Biochemist: The target is an RNA polymerase sigma-70 region 2 domain-containing protein from Dictyobacter.

Its sequence is: MNPIKTVDIMQLTNDFEKTFVEIEHVYRPRFQNVVYCLIGNTQATEEILNEIFSRAYNMLGQCSAIQLKRINVDQWLCTLALNVTNTWLSTHANLIYDTTSLSSLAS

The starting minibinder is: MSLIPIVQQFLRGEADKSHQDEFKEKIKELKEILSNDDAIEKLKKEFEEDGLFFKNVKDVRKFLKALIKLLSNLVKRFEKE

The two are predicted to dock like this:
């Protein structure tokens, strides 16, 4: 199975700004699909995505190289995305889905 | 309970029709958990071990209901393919 484009996360220690831009570029479309499925609102999905990557930027920017080697950053990002989405759901229940089709969830 | 790996499959864009039967079984499991306060509290602790934090049991219920809705919609879509 051929992998889709991936990011060498350990490059965060060598060039944080460039590597984080690549991380967001790769992960944002993936998270958008799932977050929109959970939330059903385009504007709310964009707000959640912005918060996910703002928090990721700040938190990863504070990590040492040793800390980065000890964590699975891919899994950590997925968990962060769920935590931000869940916080939003806790405070913004019952939004009406927009008219966008769910067919955009192609696996 | 192995909910986190399933959601991570969704976040990575790896969920497809081959997971349909697993999703149906998880929907059944989630609905059983929603009817049992002790099961929800246990699940909250399991989530915390994986780094997913909730303020209270009520928030876990909201998340589980949203997850059931997500899985149910995907199962419907897979059945129409």
């Amino acid at each position: 199975m051929n992998p889709i484009k991936t990011v060498d996360i350990m490059q965060l220690t060598n060039d944080f700004e460039k590597t984080f831009v690549e991380i967001e570029h790769v992960y944002r479309p993936r998270f958008q699909n799932v977050v929109y499925c959970l939330i059903g609102n385009t504007q709310a999905t964009e707000e959640i995505l912005n918060e996910i990557f703002s928090r990721a930027y700040n938190m990863l920017g504070q990590c040492s190289a040793i800390q980065l080697k000890r964590i699975n950053v891919d899994q950590w990002l997925c968990t962060l995305a769920l935590n931000v989405t869940n916080t939003w759901l806790s405070t913004h229940a019952n939004l009406i889905y927009d008219t966008t089709s769910l067919s955009s969830l192609a696996s | 309970m192995s909910l986190i790996p399933i959601v991570q499959q969704f976040l990575r864009g790896e969920a497809d029709k081959s997971h349909q039967d697993e999703f149906k079984e998880k929907i059944k499991e989630l609905k059983e958990i929603l009817s049992n306060d002790d099961a929800i509290e246990k699940l909250k602790k399991e989530f915390e071990e994986d780094g997913l934090f909730f303020k209270n049991v009520k928030d876990v219920r909201k998340f589980l209901k949203a997850l059931i809705k997500l899985l149910s919609n995907l199962v419907k879509r897979f059945e129409k393919e």

Structural biologist: All structures and binding outcomes here are predicted from modeled complexes, not measured.

Biochemist: What happens on mutating the binder's phenylalanine 53 to glutamate?

Structural biologist: The starting design cannot be placed reliably on the target, so this loop residue has no assignable partners. The mutation is predicted to be neutral. Placement stays uncertain, and the start remains the current lead.

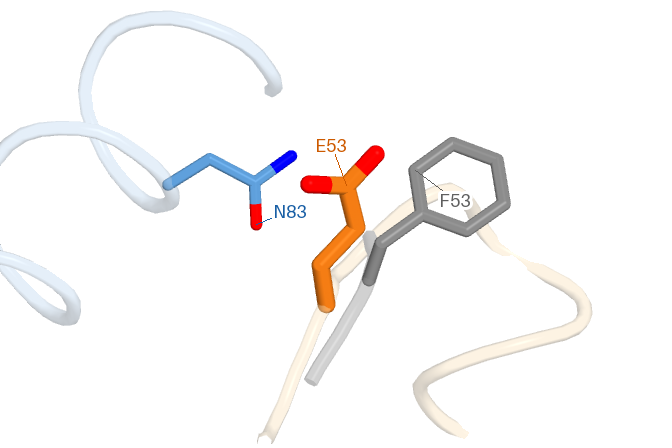
Binder phenylalanine 53 (gray) to glutamate (orange), with target Asn83 (blue). In every panel, a dashed line is a polar contact in that particular model; only those that persist from model to model count as bonds in the text.

Biochemist: And glutamine 8 to isoleucine with leucine 52 to valine?

Structural biologist: These sit in helix 1 and the loop, again without assignable contacts. The pair is predicted to be beneficial and is kept. Binder Ile8 meets target Cys78, and Val52 meets target Leu82. Nonpolar packing probably helps seat the binder, though neither mutation can be credited alone.

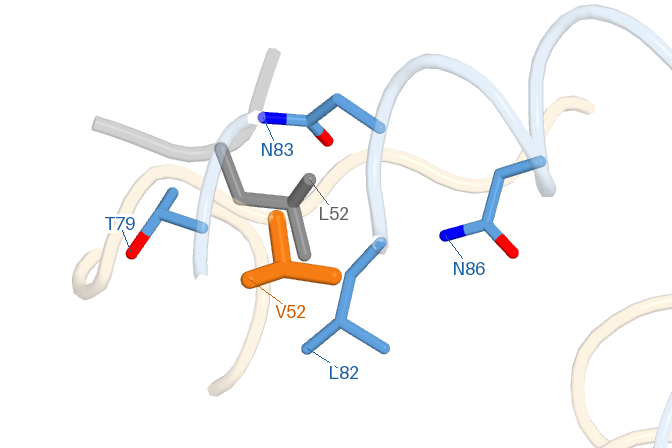
Leucine 52 to valine, with target Thr79, Leu82, Asn83 and Asn86.

Biochemist: What about serine 72 to lysine?

Structural biologist: Ser72, in helix 4, has no lasting target contact. This step is predicted to be neutral and is dropped. Lysine finds no partner either.

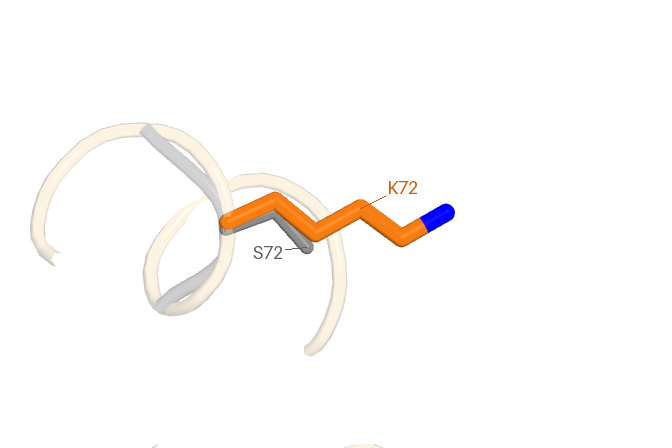
Serine 72 to lysine, overlaid, with no target residue nearby.

Biochemist: Phenylalanine 54 to tryptophan, plus aspartate 59 to serine?

Structural biologist: The loop's Phe54 rests against target Asn86, while Asp59 in helix 4 grazes target Ser90. The pair is predicted to be deleterious, so the current lead stands. Placement becomes unreliable, perhaps from tryptophan's bulk or the lost carboxylate.

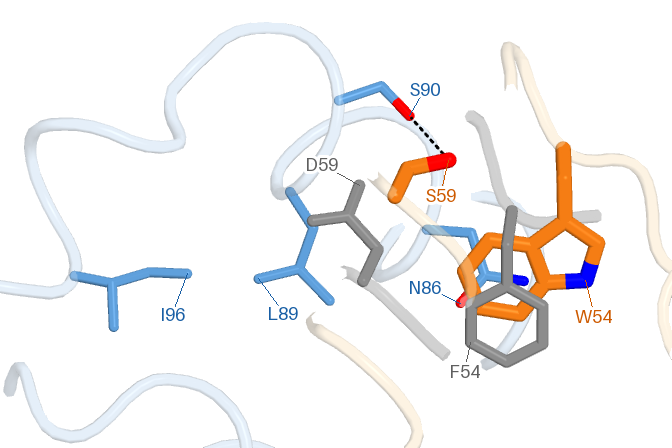
Phenylalanine 54 to tryptophan and aspartate 59 to serine, with target Asn86, Leu89, Ser90 and Ile96.

Biochemist: How does lysine 62 to isoleucine fare?

Structural biologist: Lys62, in helix 4, has no consistent target partner. The mutation is predicted to be beneficial and carries forward. Ile62 lies against target Leu89 and Ala93, and binder Ile4 gains target Leu82. A branched hydrocarbon likely suits that nonpolar patch better than a flexible, charged chain.

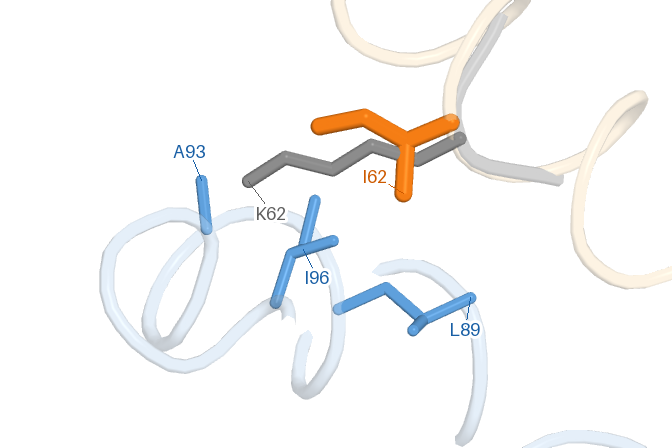
Lysine 62 to isoleucine, overlaid, with target Leu89, Ala93 and Ile96.

Biochemist: And valine 7 to leucine?

Structural biologist: Val7, in helix 1, contacts target Leu82. Leucine is predicted to be beneficial and joins the current lead. Its partner is unchanged, so the extra carbon may simply fill the space better.

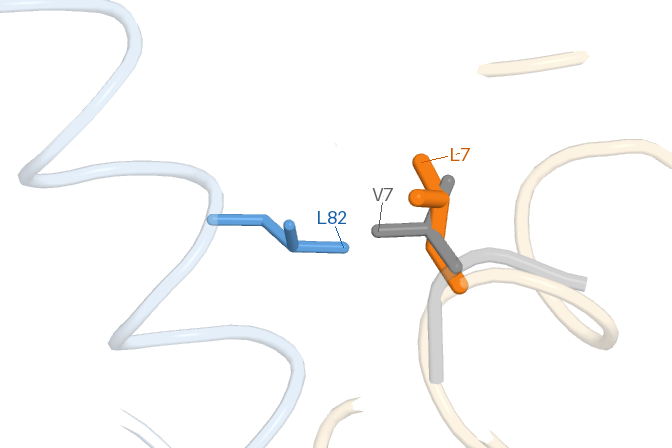
Valine 7 to leucine, with target Leu82.

Biochemist: What does phenylalanine 53 to glutamate do in this background?

Structural biologist: Phe53 now hydrogen bonds through the backbone to target Asn83. The step is predicted to be deleterious and is dropped. Glu53 adds a backbone bond to target Asn86 and binder Ile8 reaches target Gln75, but binder Ile62 leaves target Leu89 and Ala93. That lost packing may outweigh the gains.

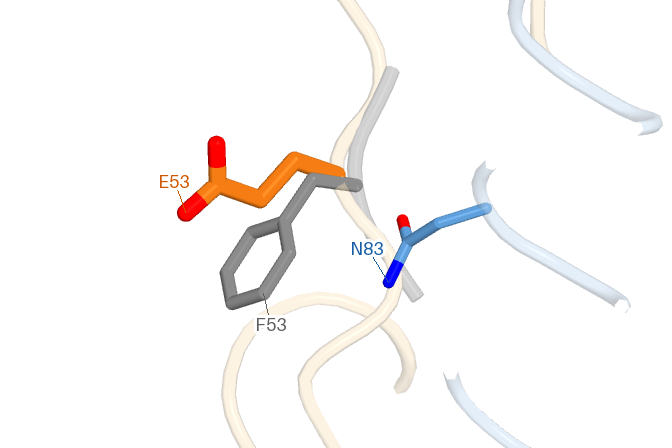
Phenylalanine 53 to glutamate, with target Asn83.

Biochemist: Lysine 80 to alanine?

Structural biologist: Lys80, near the end of helix 4, has no regular target contact. Alanine is predicted to be neutral and is not adopted. It also lacks a partner, and binder Ala66 loses target Leu38 without apparent cost.

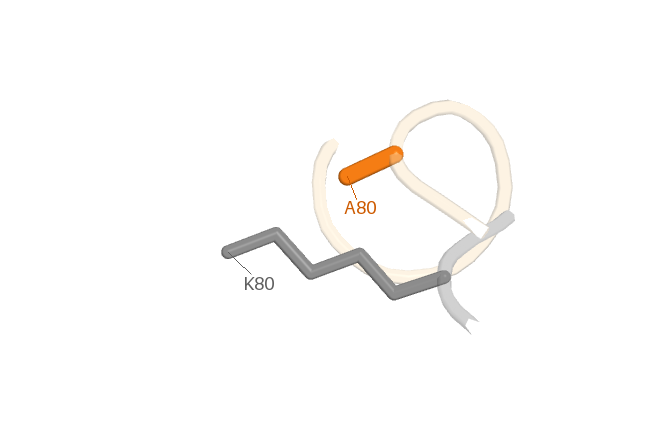
Lysine 80 to alanine, overlaid, with no target residue nearby.

Biochemist: What about arginine 12 to aspartate, glycine 51 to asparagine, phenylalanine 54 to leucine and lysine 65 to isoleucine together?

Structural biologist: Arg12, in helix 1, lies against target Asp74 in a salt bridge and has a backbone hydrogen bond to target Arg30. The loop's Gly51 has one to target Asn83, Phe54 contacts target Asn86, and Lys65 in helix 4 brushes target Tyr97. The combination is predicted to be strongly deleterious and is discarded. No dependable arrangement remains. Aspartate could repel target Asp74, but the other mutations may contribute too.

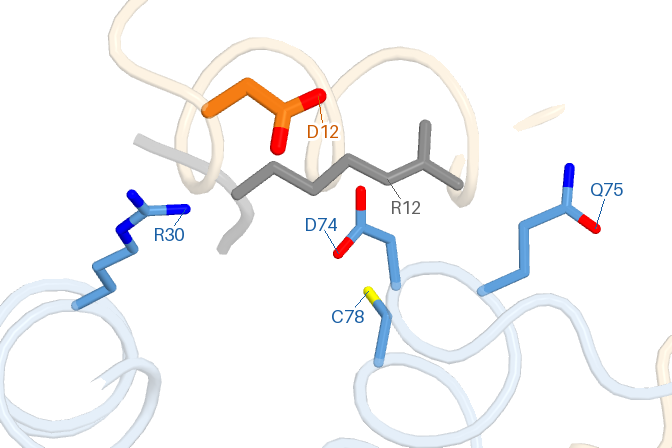
Arginine 12 to aspartate, with target Arg30, Asp74, Gln75 and Cys78.

Biochemist: Glutamine 20 to isoleucine, with phenylalanine 53 to glutamate?

Structural biologist: Gln20, in helix 2, has no stable target contact, while Phe53 has its backbone bond to target Asn83. This pair is predicted to be deleterious, leaving the current lead unchanged. Ile20 finds no partner, and Glu53 again adds target Asn86. Binder Ile62 loses target Leu89, possibly the same weakness as before.

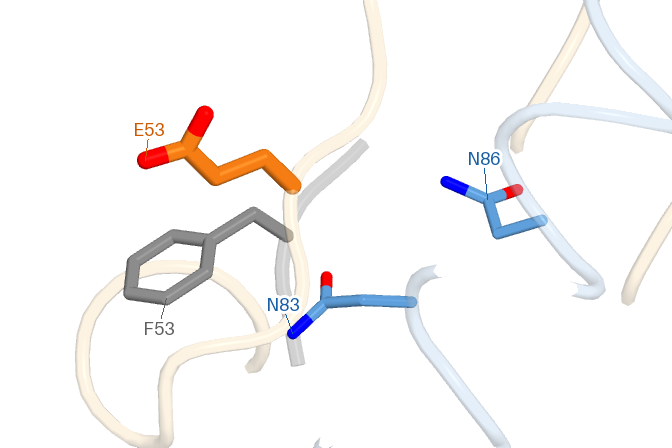
Phenylalanine 53 to glutamate, with target Asn83 and Asn86.

Biochemist: And leucine 7 to lysine with aspartate 59 to glutamate?

Structural biologist: Leu7 contacts target Leu82, and Asp59 now sits against target Ser90 and hydrogen bonds to it. The step is predicted to be strongly deleterious and is rejected. The binder's position becomes uncertain. Either a charge facing a nonpolar surface or an overlong acid could be responsible.

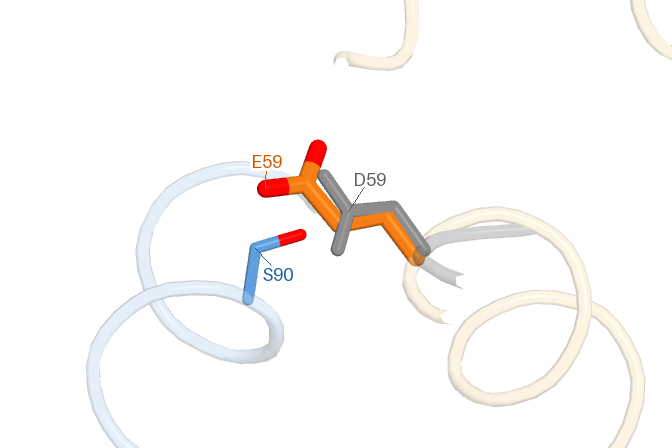
Aspartate 59 to glutamate, overlaid, with target Ser90.

Biochemist: How about lysine 58 to arginine, lysine 65 to arginine, leucine 67 to valine and asparagine 73 to glutamine?

Structural biologist: These helix 4 residues contribute little contact. Lys58, Lys65 and Leu67 skim target Asn94, Tyr97 and Leu38 respectively, and Asn73 has no consistent partner. The set is predicted to be strongly beneficial and gives the new current lead. Arg58 hydrogen bonds to target Asn94 and Arg65 lies against target Leu105, while Val67 and Gln73 graze target Leu38 and Cys37. Arginine's reach and hydrogen-bond donors may help, but no mutation is isolated.

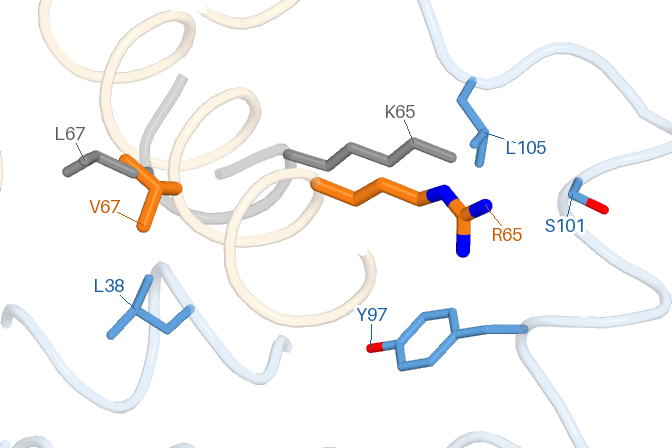
Lysine 65 to arginine and leucine 67 to valine, with target Leu38, Tyr97, Ser101 and Leu105.

Biochemist: Phenylalanine 10 to alanine, plus glutamine 73 to lysine?

Structural biologist: Phe10, in helix 1, only brushes target Val34, as Gln73 does target Cys37. The pair is predicted to be beneficial and is kept. Ala10 stays marginal, Lys73 settles against target Cys37, and binder Leu70 gains target Val34. Removing the ring may allow closer approach, or lysine's long hydrocarbon stem may pack better.

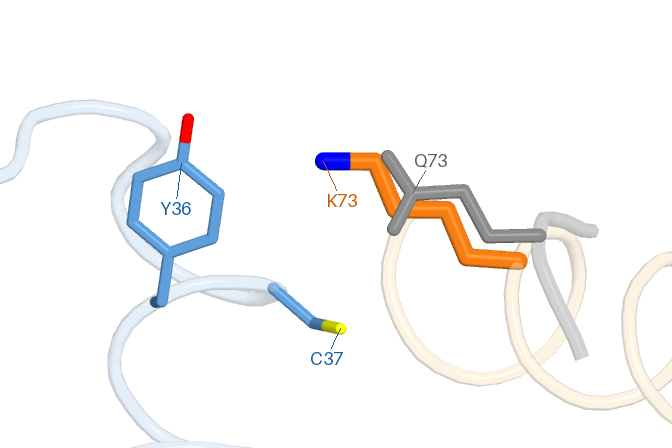
Glutamine 73 to lysine, with target Tyr36 and Cys37.

Biochemist: What does phenylalanine 53 to glutamate do here?

Structural biologist: Phe53 now has backbone bonds to target Asn83 and Asn86. The mutation is predicted to be neutral and is not retained. Glu53 keeps only the first bond. This time binder Ile62 holds its contacts, which may explain the tolerance.

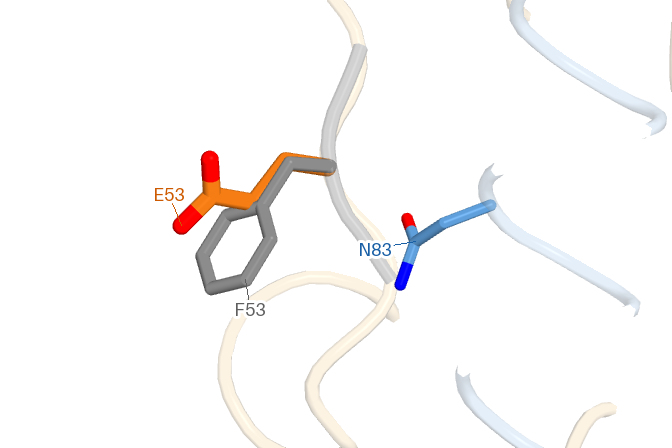
Phenylalanine 53 to glutamate, with target Asn83.

Biochemist: Leucine 11 to glutamine with leucine 70 to glutamate?

Structural biologist: Leu11, in helix 1, nestles among target Phe31, Val34, Cys78, Ala81 and Leu82. Leu70, in helix 4, covers target Val34, Cys37 and Leu38. The step is predicted to be strongly deleterious and is discarded. The binder no longer docks reliably, probably because burying polar groups here strips their water without replacing its hydrogen bonds.

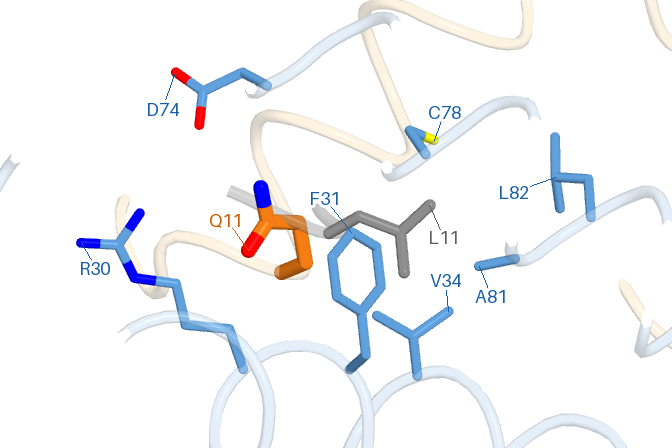
Leucine 11 to glutamine, with target residues including Phe31, Val34, Cys78, Ala81 and Leu82.

Biochemist: And leucine 7 to tyrosine?

Structural biologist: Leu7 still rests on target Leu82. Tyrosine is predicted to be strongly deleterious, so leucine stays. Tyr7 adds target Leu38, and binder Arg12 gains a hydrogen bond to target Gln75. However, binder Gly51 and Phe53 lose their bonds to target Asn83, and binder Ala66 loses target Leu38. The ring seems too large, displacing other contacts.

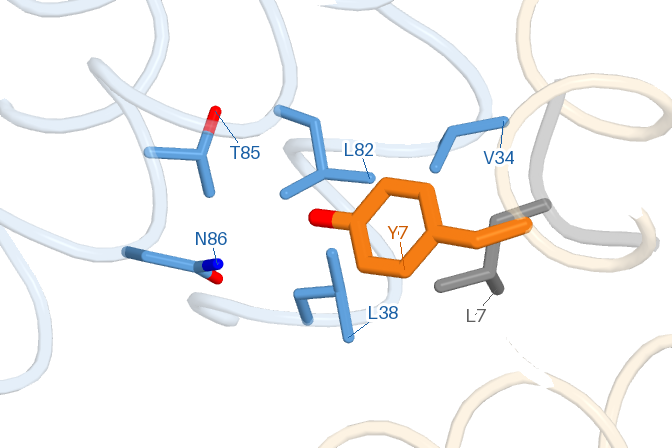
Leucine 7 to tyrosine, with target Val34, Leu38, Leu82, Thr85 and Asn86.

Biochemist: What about phenylalanine 54 to methionine?

Structural biologist: Phe54 leans on target Asn86. Methionine is predicted to be neutral, and the current lead stands. It keeps that contact, suggesting an aromatic ring is not essential.

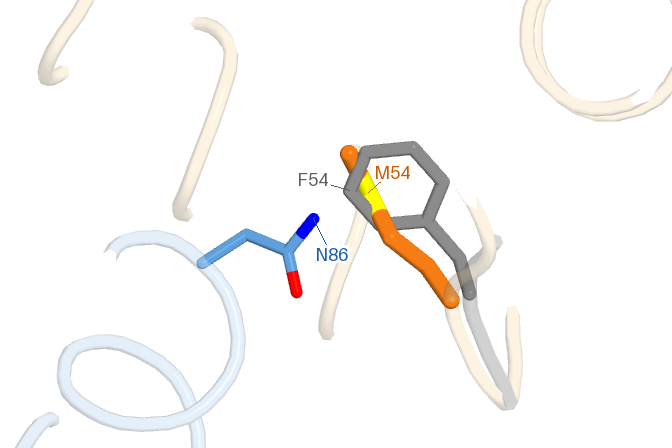
Phenylalanine 54 to methionine, with target Asn86.

Biochemist: Leucine 11 to asparagine, with leucine 70 to isoleucine?

Structural biologist: Both leucines occupy the nonpolar surface around target Val34. The pair is predicted to be strongly deleterious and is dropped. The binder shifts, leaving Asn11 against only target Arg30 and Ile70 without target Leu38. Binder Ile4, Val52 and Lys55 gain target Cys78, Thr79 and Ser90 respectively, but binder Leu7 and Asp59 lose their partners. A short, polar residue at position 11 is the likelier cause, though isoleucine's shape may contribute.

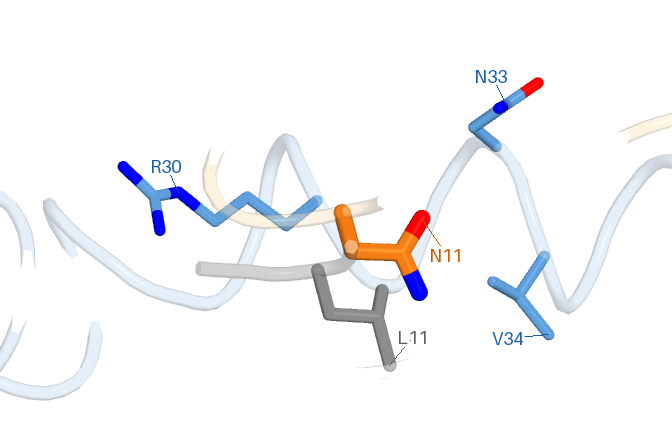
Leucine 11 to asparagine, overlaid, with target Arg30, Asn33 and Val34.

Biochemist: How does leucine 11 to proline fare?

Structural biologist: Leu11 fills the pocket running from target Phe31 to Leu82. Proline is predicted to be strongly deleterious and is rejected. No trustworthy placement emerges. Proline probably underfills the pocket and, lacking a backbone amide hydrogen, disrupts helix 1.

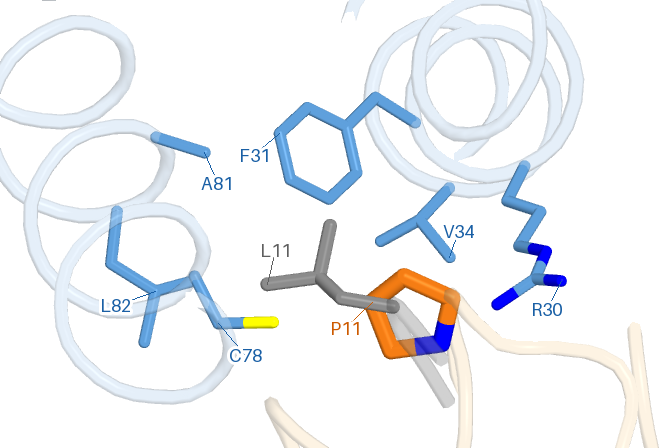
Leucine 11 to proline, overlaid, with target Arg30, Phe31, Val34, Cys78, Ala81 and Leu82.

Biochemist: Which design comes out best?

Structural biologist: The current lead, carrying Leu7, Ile8, Ala10, Val52, Arg58, Ile62, Arg65, Val67 and Lys73. It is predicted to be far better than the start, with a confidently modeled interface.

Its sequence is: MSLIPILIQALRGEADKSHQDEFKEKIKELKEILSNDDAIEKLKKEFEEDGVFFKNVRDVRIFLRAVIKLLSKLVKRFEKE

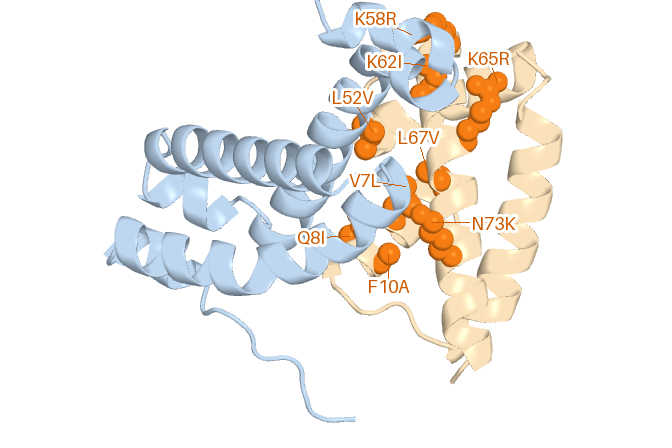
The final complex, with the target pale blue, the binder pale orange and side chains that differ from the start as orange spheres.

Biochemist: So what does this target want from a binder?

Structural biologist: The predictions favor medium-sized aliphatic side chains at the center. Binder Leu11 fills the pocket of target Phe31, Val34, Cys78, Ala81 and Leu82. Binder Ile4, Leu7 and Val52 gather around target Leu82, with Ile8 on target Cys78. Along binder helix 4, Ile62, Ala66 and Leu70 cover the target from Leu89 and Ala93 across to Val34, Cys37 and Leu38.

Around that center, the favored design pairs binder Arg12 with target Asp74, Asp59 with target Ser90, and Lys73 with target Cys37. Its loop makes backbone bonds to target Asn83 and Asn86, and position 54 accepts phenylalanine or methionine.

The predictions disfavor tyrosine at binder position 7 and proline at 11, and glutamate at 53 never helps. Judging from combined mutations only, they also argue against polar or charged residues at 7, 11 and 70, and against reversing the charge at 12.